# Tuning a minibinder against a Lingula RhoGAP-like protein

The target is Rho GTPase-activating protein 35-like from Lingula unguis, or possibly one domain of it.

Target sequence: MKMSLDDYLQGDAILPMFVEKCIVYIEENGLGSEGLYRVPGNKAHVELLLQKFNEDHTLVFTDLEISVNDVATAVKTFFRELQEPLIPNKLNNEFISAAGIHDKTRRLQALREVLQKLPAGNYRVLKFIATHLNKVTTLSDVNCMTSTNLAICWWPTLLRPEFASLTDMASSAGSLQAVVQTIIDHHGFFFE

The starting binder is a 63-residue miniprotein with four helices: MSKEKFRKLFDEFWDEKIAGRIAKVGKLSPPELLKSFYKFVKKKKKENPDEDLEELIKELEKN

The site on the target spans helices and loops. It includes a stretch from Ile152 to Pro156, a loop carrying Arg160 and Glu162, and a helix bearing Leu166, Met169 and Ala170, along with Arg38 and Arg80.

Nothing here is measured: structures are predicted, and every effect on binding is a model's judgment of the interface. Each variant mutates the best binder so far, called the incumbent.

## K3R and L33D

The binder's Lys3 forms a salt bridge with the target's Glu162, while Leu33, in helix 3, rests on the target's Ala170. In this mutant, predicted binding is greatly diminished.

Arg3 keeps the bridge, but Asp33 has no lasting contact with the target. Putting a charge beside nonpolar Ala170 is the likelier problem.

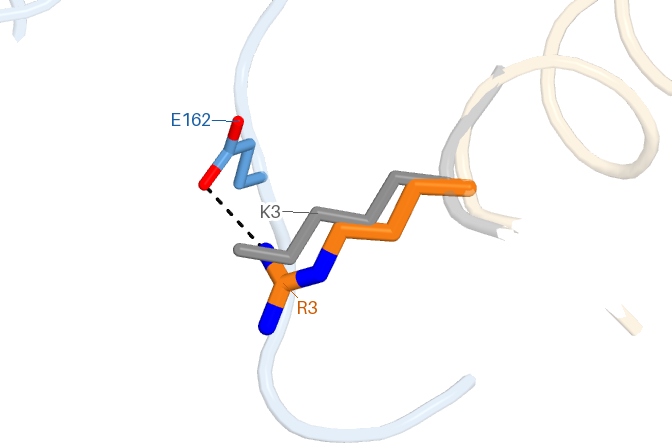
K3R beside Glu162, with the old side chain in gray, the new one in orange and target residues in blue. These views use one predicted model apiece and draw its polar contacts as dashes; a bond that most other predictions lack is treated as absent in the text.

## D11W and I22V

The binder's Asp11, in helix 1, lies against the target's Arg80. Its Ile22, in helix 2, meets the target's Arg38, Asn149 and Ile152. With both mutations, binding rises, per the model, and this becomes the incumbent.

Trp11 retains Arg80, reaches the target's Pro156 and Arg160, and hydrogen-bonds to the Pro156 backbone. Val22 keeps the same partners. The indole's broad face and NH donor plausibly explain the gain, though neither mutation is tested alone.

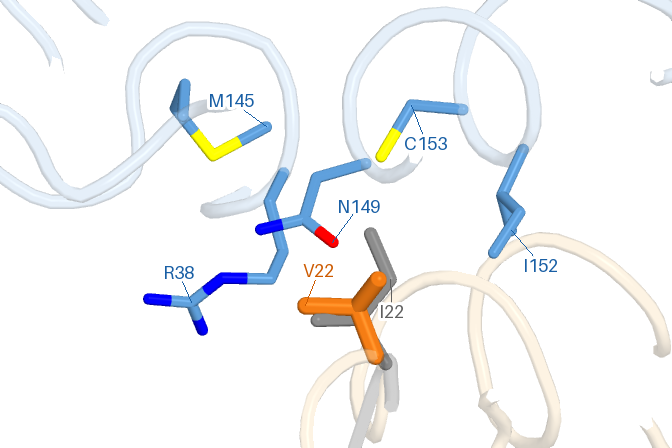
I22V among target residues including Arg38, Asn149 and Ile152.

## R7W and W11L

The binder's Arg7 leans on the target's Arg160 and hydrogen-bonds to its Pro161 backbone, while Trp11 spans Arg80, Pro156 and Arg160. Compared with the incumbent, this pair is predicted to roughly preserve affinity, and is not kept.

Trp7 spreads over the target's Trp155, Pro156, Arg160, Pro161 and Phe163. Leu11 gives up Arg160 and the backbone hydrogen bond. A gain at one position may cancel a loss at the other.

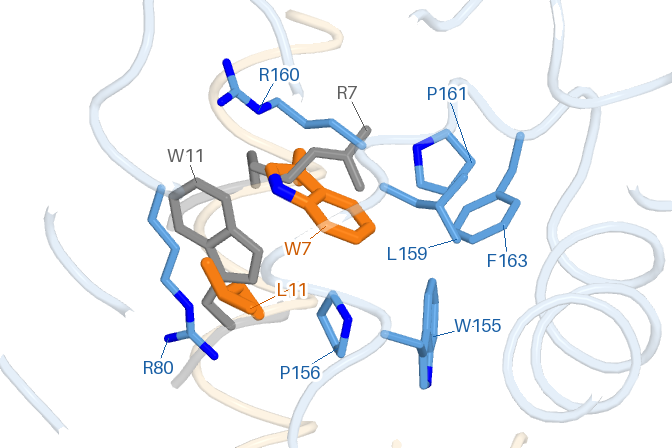
R7W and W11L near the target's Arg80, Trp155, Pro156, Arg160 and Phe163.

## F6L, P30S and E59Q

The binder's Phe6 and Glu59 both contact the target's Leu166, and Pro30 sits against its Ala170 and Ser171. The computed binding verdict: much worse.

Leu6 still reaches Leu166, but Gln59 only grazes it and Ser30 loses Ser171. The binder's Lys3 salt bridge and Trp11 hydrogen bond also disappear. Smaller side chains may loosen the fit, but no single mutation can be blamed.

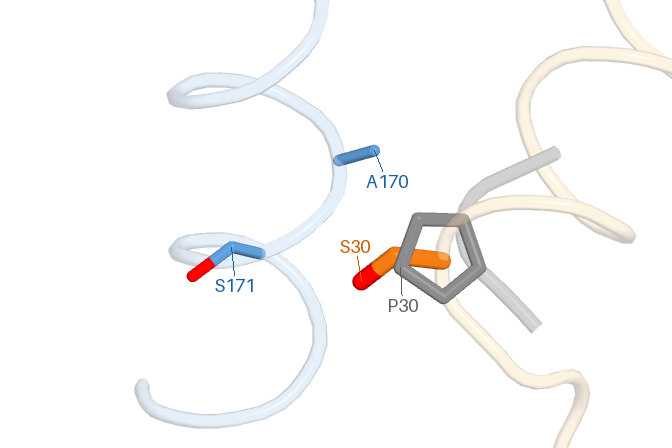
P30S beside the target's Ala170 and Ser171.

## D15L, F37L and E59D

The binder's Asp15 makes a salt bridge to the target's Arg80, Phe37 contacts its Met169, and Glu59 its Leu166. Versus the incumbent, this variant is expected to bind far worse.

The new side chains merely brush the target's Lys76, Met169 and Leu166, respectively. Leucine cannot pair with arginine's charge, and the binder's Trp11 loses both its hydrogen bond and its reach to Arg160. Weaker charge pairing and looser packing could both contribute.

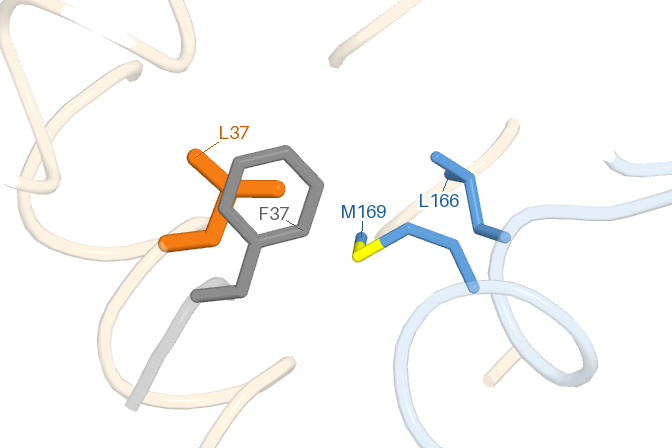
F37L near the target's Leu166 and Met169.

## D15N and L33E

These mutations replace the binder's Asp15, partner of the target's Arg80, and Leu33, which covers its Ala170. Modelled binding of the mutant is sharply diminished.

The model cannot place this binder reliably, so there are no contacts to interpret. Chemically, asparagine removes the charge facing Arg80 and glutamate adds one at a nonpolar patch; either could be costly.

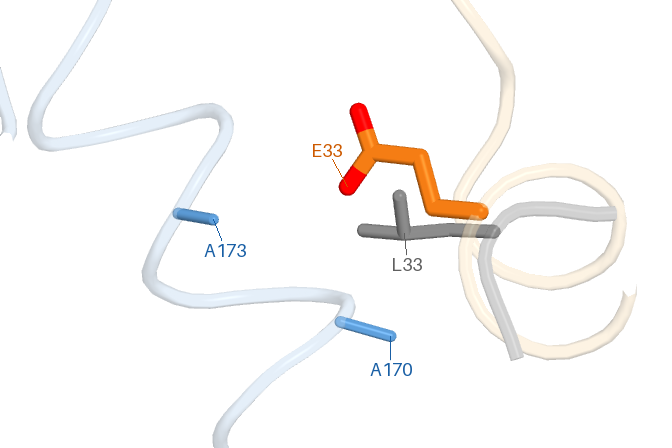
L33E with the target's Ala170 and Ala173.

## R7Q, P30K and L56F

The binder's Arg7 engages the target's Arg160 and Pro161, Pro30 meets Ala170 and Ser171, and Leu56, in helix 4, touches Leu166. With these mutations, binding drops steeply, per the model.

Gln7 loses the hydrogen bond to Pro161, and Lys30 trades Ser171 for the target's Thr167. Neither Phe56 nor the binder's Glu59 holds Leu166, suggesting that the bulkier ring may disturb helix 4.

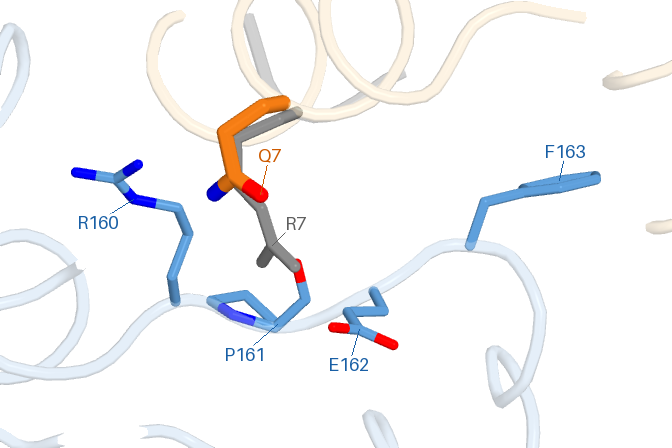
R7Q beside the target's loop from Arg160 to Phe163.

## D15T and A19Y

The binder's Asp15 pairs with the target's Arg80, and little Ala19 nestles against its Cys153. Relative to the incumbent, these mutations are predicted to reduce affinity greatly.

Tyr19 contacts the target's Arg38, Ile152 and Cys153, hydrogen-bonding to Lys76 and the Cys153 backbone. However, Thr15 loses touch with the target, and the binder's Trp11 loses its hydrogen bond. Removing Asp15 is a recurring suspect, though tyrosine might also crowd the interface.

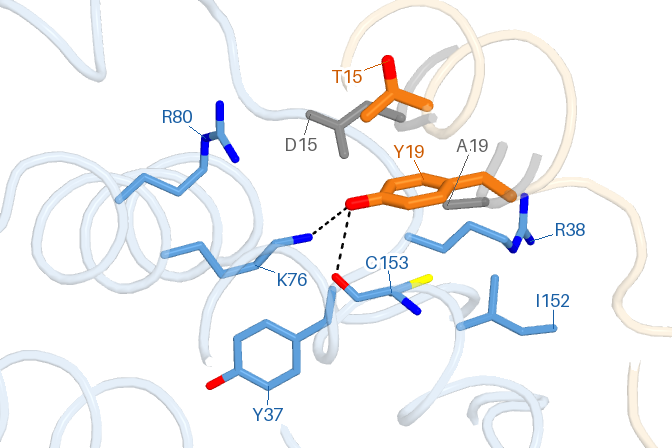
A19Y and D15T among the target's Arg38, Lys76, Arg80, Ile152 and Cys153.

## P30R and L34F

In helix 3, the binder's Pro30 meets the target's Ala170 and Ser171, and Leu34 spans its Leu166 and Ala170. The predicted verdict on binding: worsened.

Arg30 keeps proline's partners, but Phe34 loses Ala170, and the binder's Leu56 and Glu59 come away from Leu166. The ring may be too large here, or proline's rigidity may be missed.

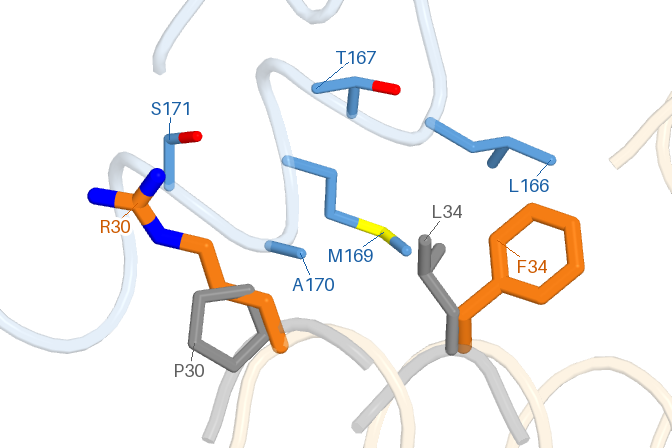
P30R and L34F along the target's helix from Leu166 to Ser171.

## W11Y and K46R

The binder's Trp11 lies across the target's Arg80, Pro156 and Arg160, whereas Lys46 has no regular partner on the target. Against the incumbent, this variant binds far worse in the model.

Arg46 also stays clear of the interface. Tyr11, like leucine earlier, loses Arg160 and the hydrogen bond to Pro156. Tryptophan's size and NH placement therefore seem to matter beyond simply being aromatic.

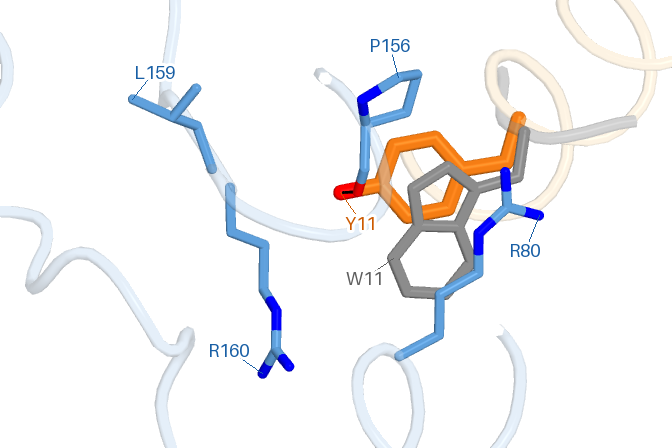
W11Y near the target's Arg80, Pro156 and Arg160.

## I18L, G26A and L56K

The binder's Ile18 skims the target's Ile152, Gly26 has no consistent contact, and Leu56 rests on the target's Leu166. The mutant's predicted binding is heavily diminished.

Leu18 gains contacts with the target's Ile152 and Cys153 and a backbone hydrogen bond to Arg38. Ala26 just reaches Ile152, while Lys56 hardly meets Leu166. Losing a nonpolar side chain at 56 may outweigh the additions, although the three effects cannot be separated.

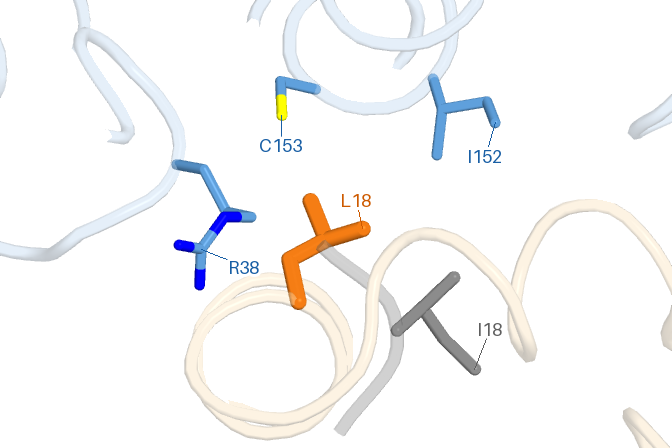
I18L near the target's Arg38, Ile152 and Cys153, with the old binder overlaid on the new pose.

## E4R, L34I and E59K

The binder's Glu4 grazes the target's Lys2, Leu34 spans its Leu166 and Ala170, and Glu59 touches Leu166. With all three mutations, binding holds about steady, per the model, and the incumbent stays.

Arg4 remains marginal, Ile34 keeps only Ala170, and Lys59 leaves the target. Both charge reversals are tolerated, which suggests that the earlier losses involving position 59 owe more to the accompanying mutations.

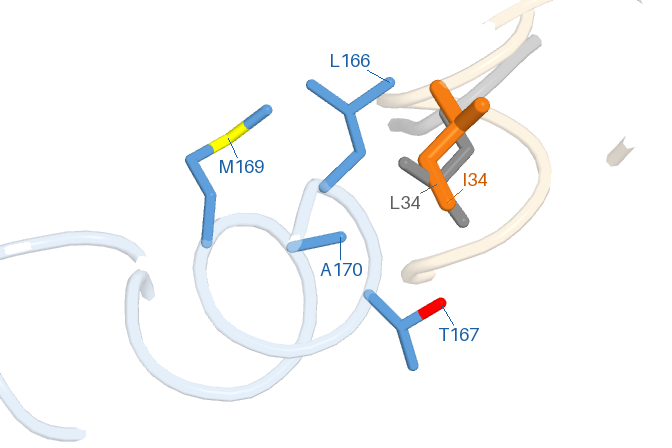
L34I near the target's Leu166, Met169 and Ala170.

## R7W and V41A

The binder's Arg7 contacts the target's Arg160 and the backbone of Pro161, while Val41 lies off the interface. Compared with the incumbent, the pair is predicted to enhance affinity, and both mutations carry forward.

Trp7 covers the target's Pro156, Arg160, Pro161 and Phe163, this time with Trp11 still present. The binder's Phe10 also reaches Pro156. An uncharged ring probably suits this proline-rich surface better than arginine, although Ala41 could help indirectly without touching the target.

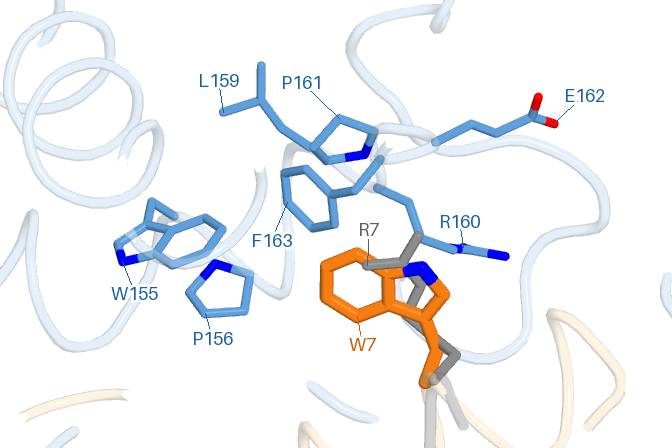
R7W against the target's Pro156, Arg160, Pro161 and Phe163.

## W7R and P30A

The binder's Trp7 covers the target's surface from Pro156 to Phe163, and Pro30 meets its Ala170 and Ser171. The modelled binding verdict: worse.

Arg7 touches only Arg160 and brings positive charge near both that residue and the target's Lys2. Ala30 loses Ser171. Repulsion and reduced packing fit a preference for tryptophan at 7, though losing proline may contribute.

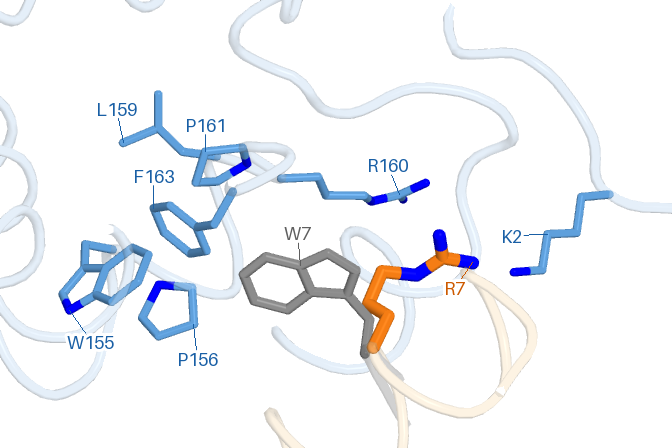
W7R near the target's Lys2, Pro156, Arg160 and Phe163.

## K3R, K27S and N63L

The binder's Lys3 pairs with the target's Glu162, Lys27 makes no sustained contact, and the terminal Asn63 brushes the target's Thr167. Versus the incumbent, this variant is expected to bind about equally well, and is set aside.

Arg3 keeps the salt bridge and adds a hydrogen bond to the target's Arg160 backbone. Ser27 skims the target's Ile152 and Gln177, and Leu63 settles on Leu166. These extra contacts bring no clear net gain.

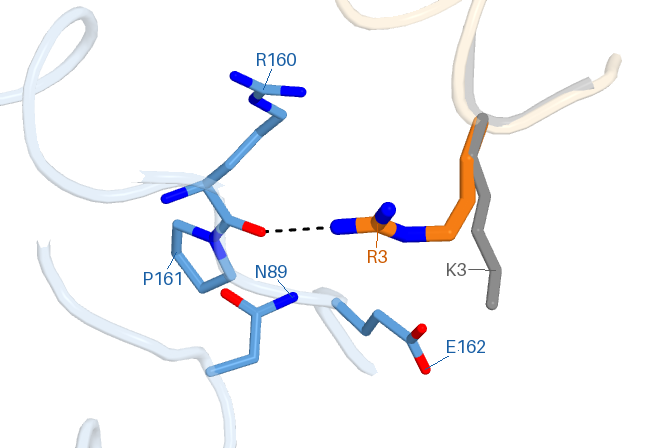
K3R near the target's Arg160, Pro161 and Glu162.

## A19M and L34Q

The binder's Ala19 makes a backbone hydrogen bond to the target's Arg38, and Leu34 spans its Leu166 and Ala170. In this mutant, computed binding is greatly diminished.

Met19 contacts Arg38 and the target's Cys153 but loses the hydrogen bond. Gln34 retains only Leu166. Polar glutamine may suit this patch poorly, and methionine, like tyrosine, may be too large at 19.

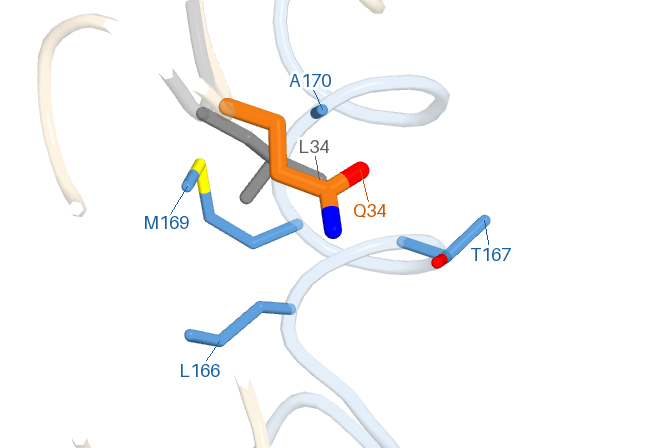
L34Q near the target's Leu166, Met169 and Ala170.

## K3R, Y38E and N63L

The binder's Lys3 bridges to the target's Glu162, its Tyr38 has no stable contact, and Asn63 lightly touches the target's Thr167. With these mutations, binding rises, per the model, giving a new incumbent.

Leu63 again meets the target's Leu166. Arg3 touches Glu162 without a salt bridge, Glu38 stays off the target, and the binder's Trp7 loses Pro156 and Phe163. K3R and N63L gave no net gain alongside K27S, so either Y38E helps or K27S masked a benefit. The contacts do not explain which.

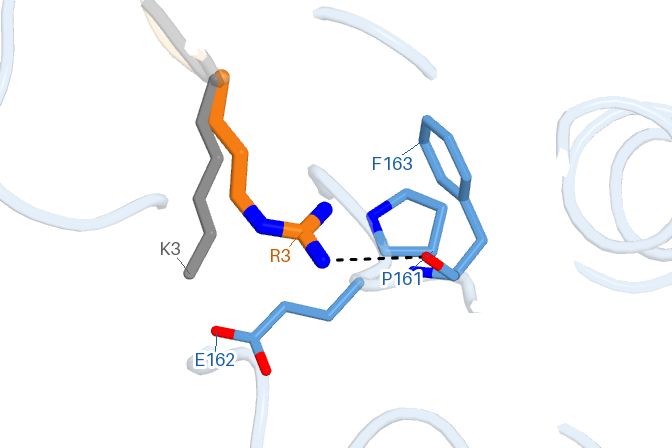
K3R beside the target's Pro161, Glu162 and Phe163.

## The resulting design

The best design overall carries K3R, R7W, D11W, I22V, Y38E, V41A and N63L. It is predicted to bind far better than the starting design, with a confidently modelled interface.

Its sequence: MSREKFWKLFWEFWDEKIAGRVAKVGKLSPPELLKSFEKFAKKKKKENPDEDLEELIKELEKL

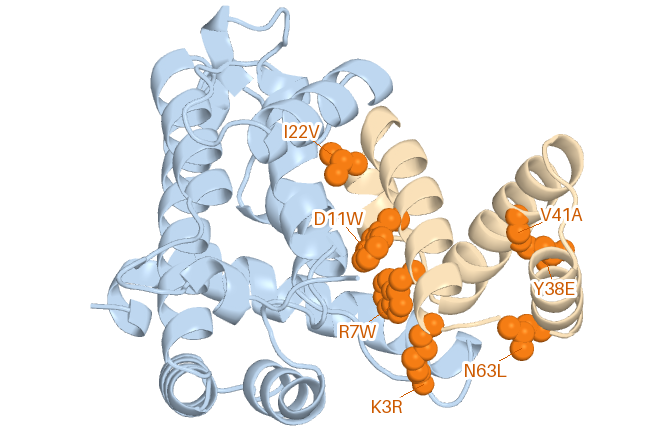
The whole complex, with the target in pale blue, the binder in pale orange and side chains that differ from the start as orange spheres.

## What this target wants

The predictions favor an aromatic face on the binder's helix 1. Trp7, Phe10, Trp11 and Trp14 cover the target's surface around Trp155, Pro156 and Arg160, with Trp11 and Trp14 also hydrogen-bonding to its backbone. Beside them, the model favors Asp15 opposite the target's Arg80, a small residue at 19, and a branched nonpolar one at 22 against the target's Ile152.

The target's Leu166 and Ala170 appear to want nonpolar partners: Phe6, Pro30, Leu33, leucine or isoleucine at 34, and Leu56, with Leu63 a compatible addition. Binder positions 4 and 59 tolerate reversed charges, and position 3 accepts lysine or arginine.

The predictions argue against acids at 33, glutamine or phenylalanine at 34, bulk at 19, and replacing Trp11, Asp15, Pro30 or Leu56. Since mutations always came in groups, these preferences are inferences, best supported where several variants agree.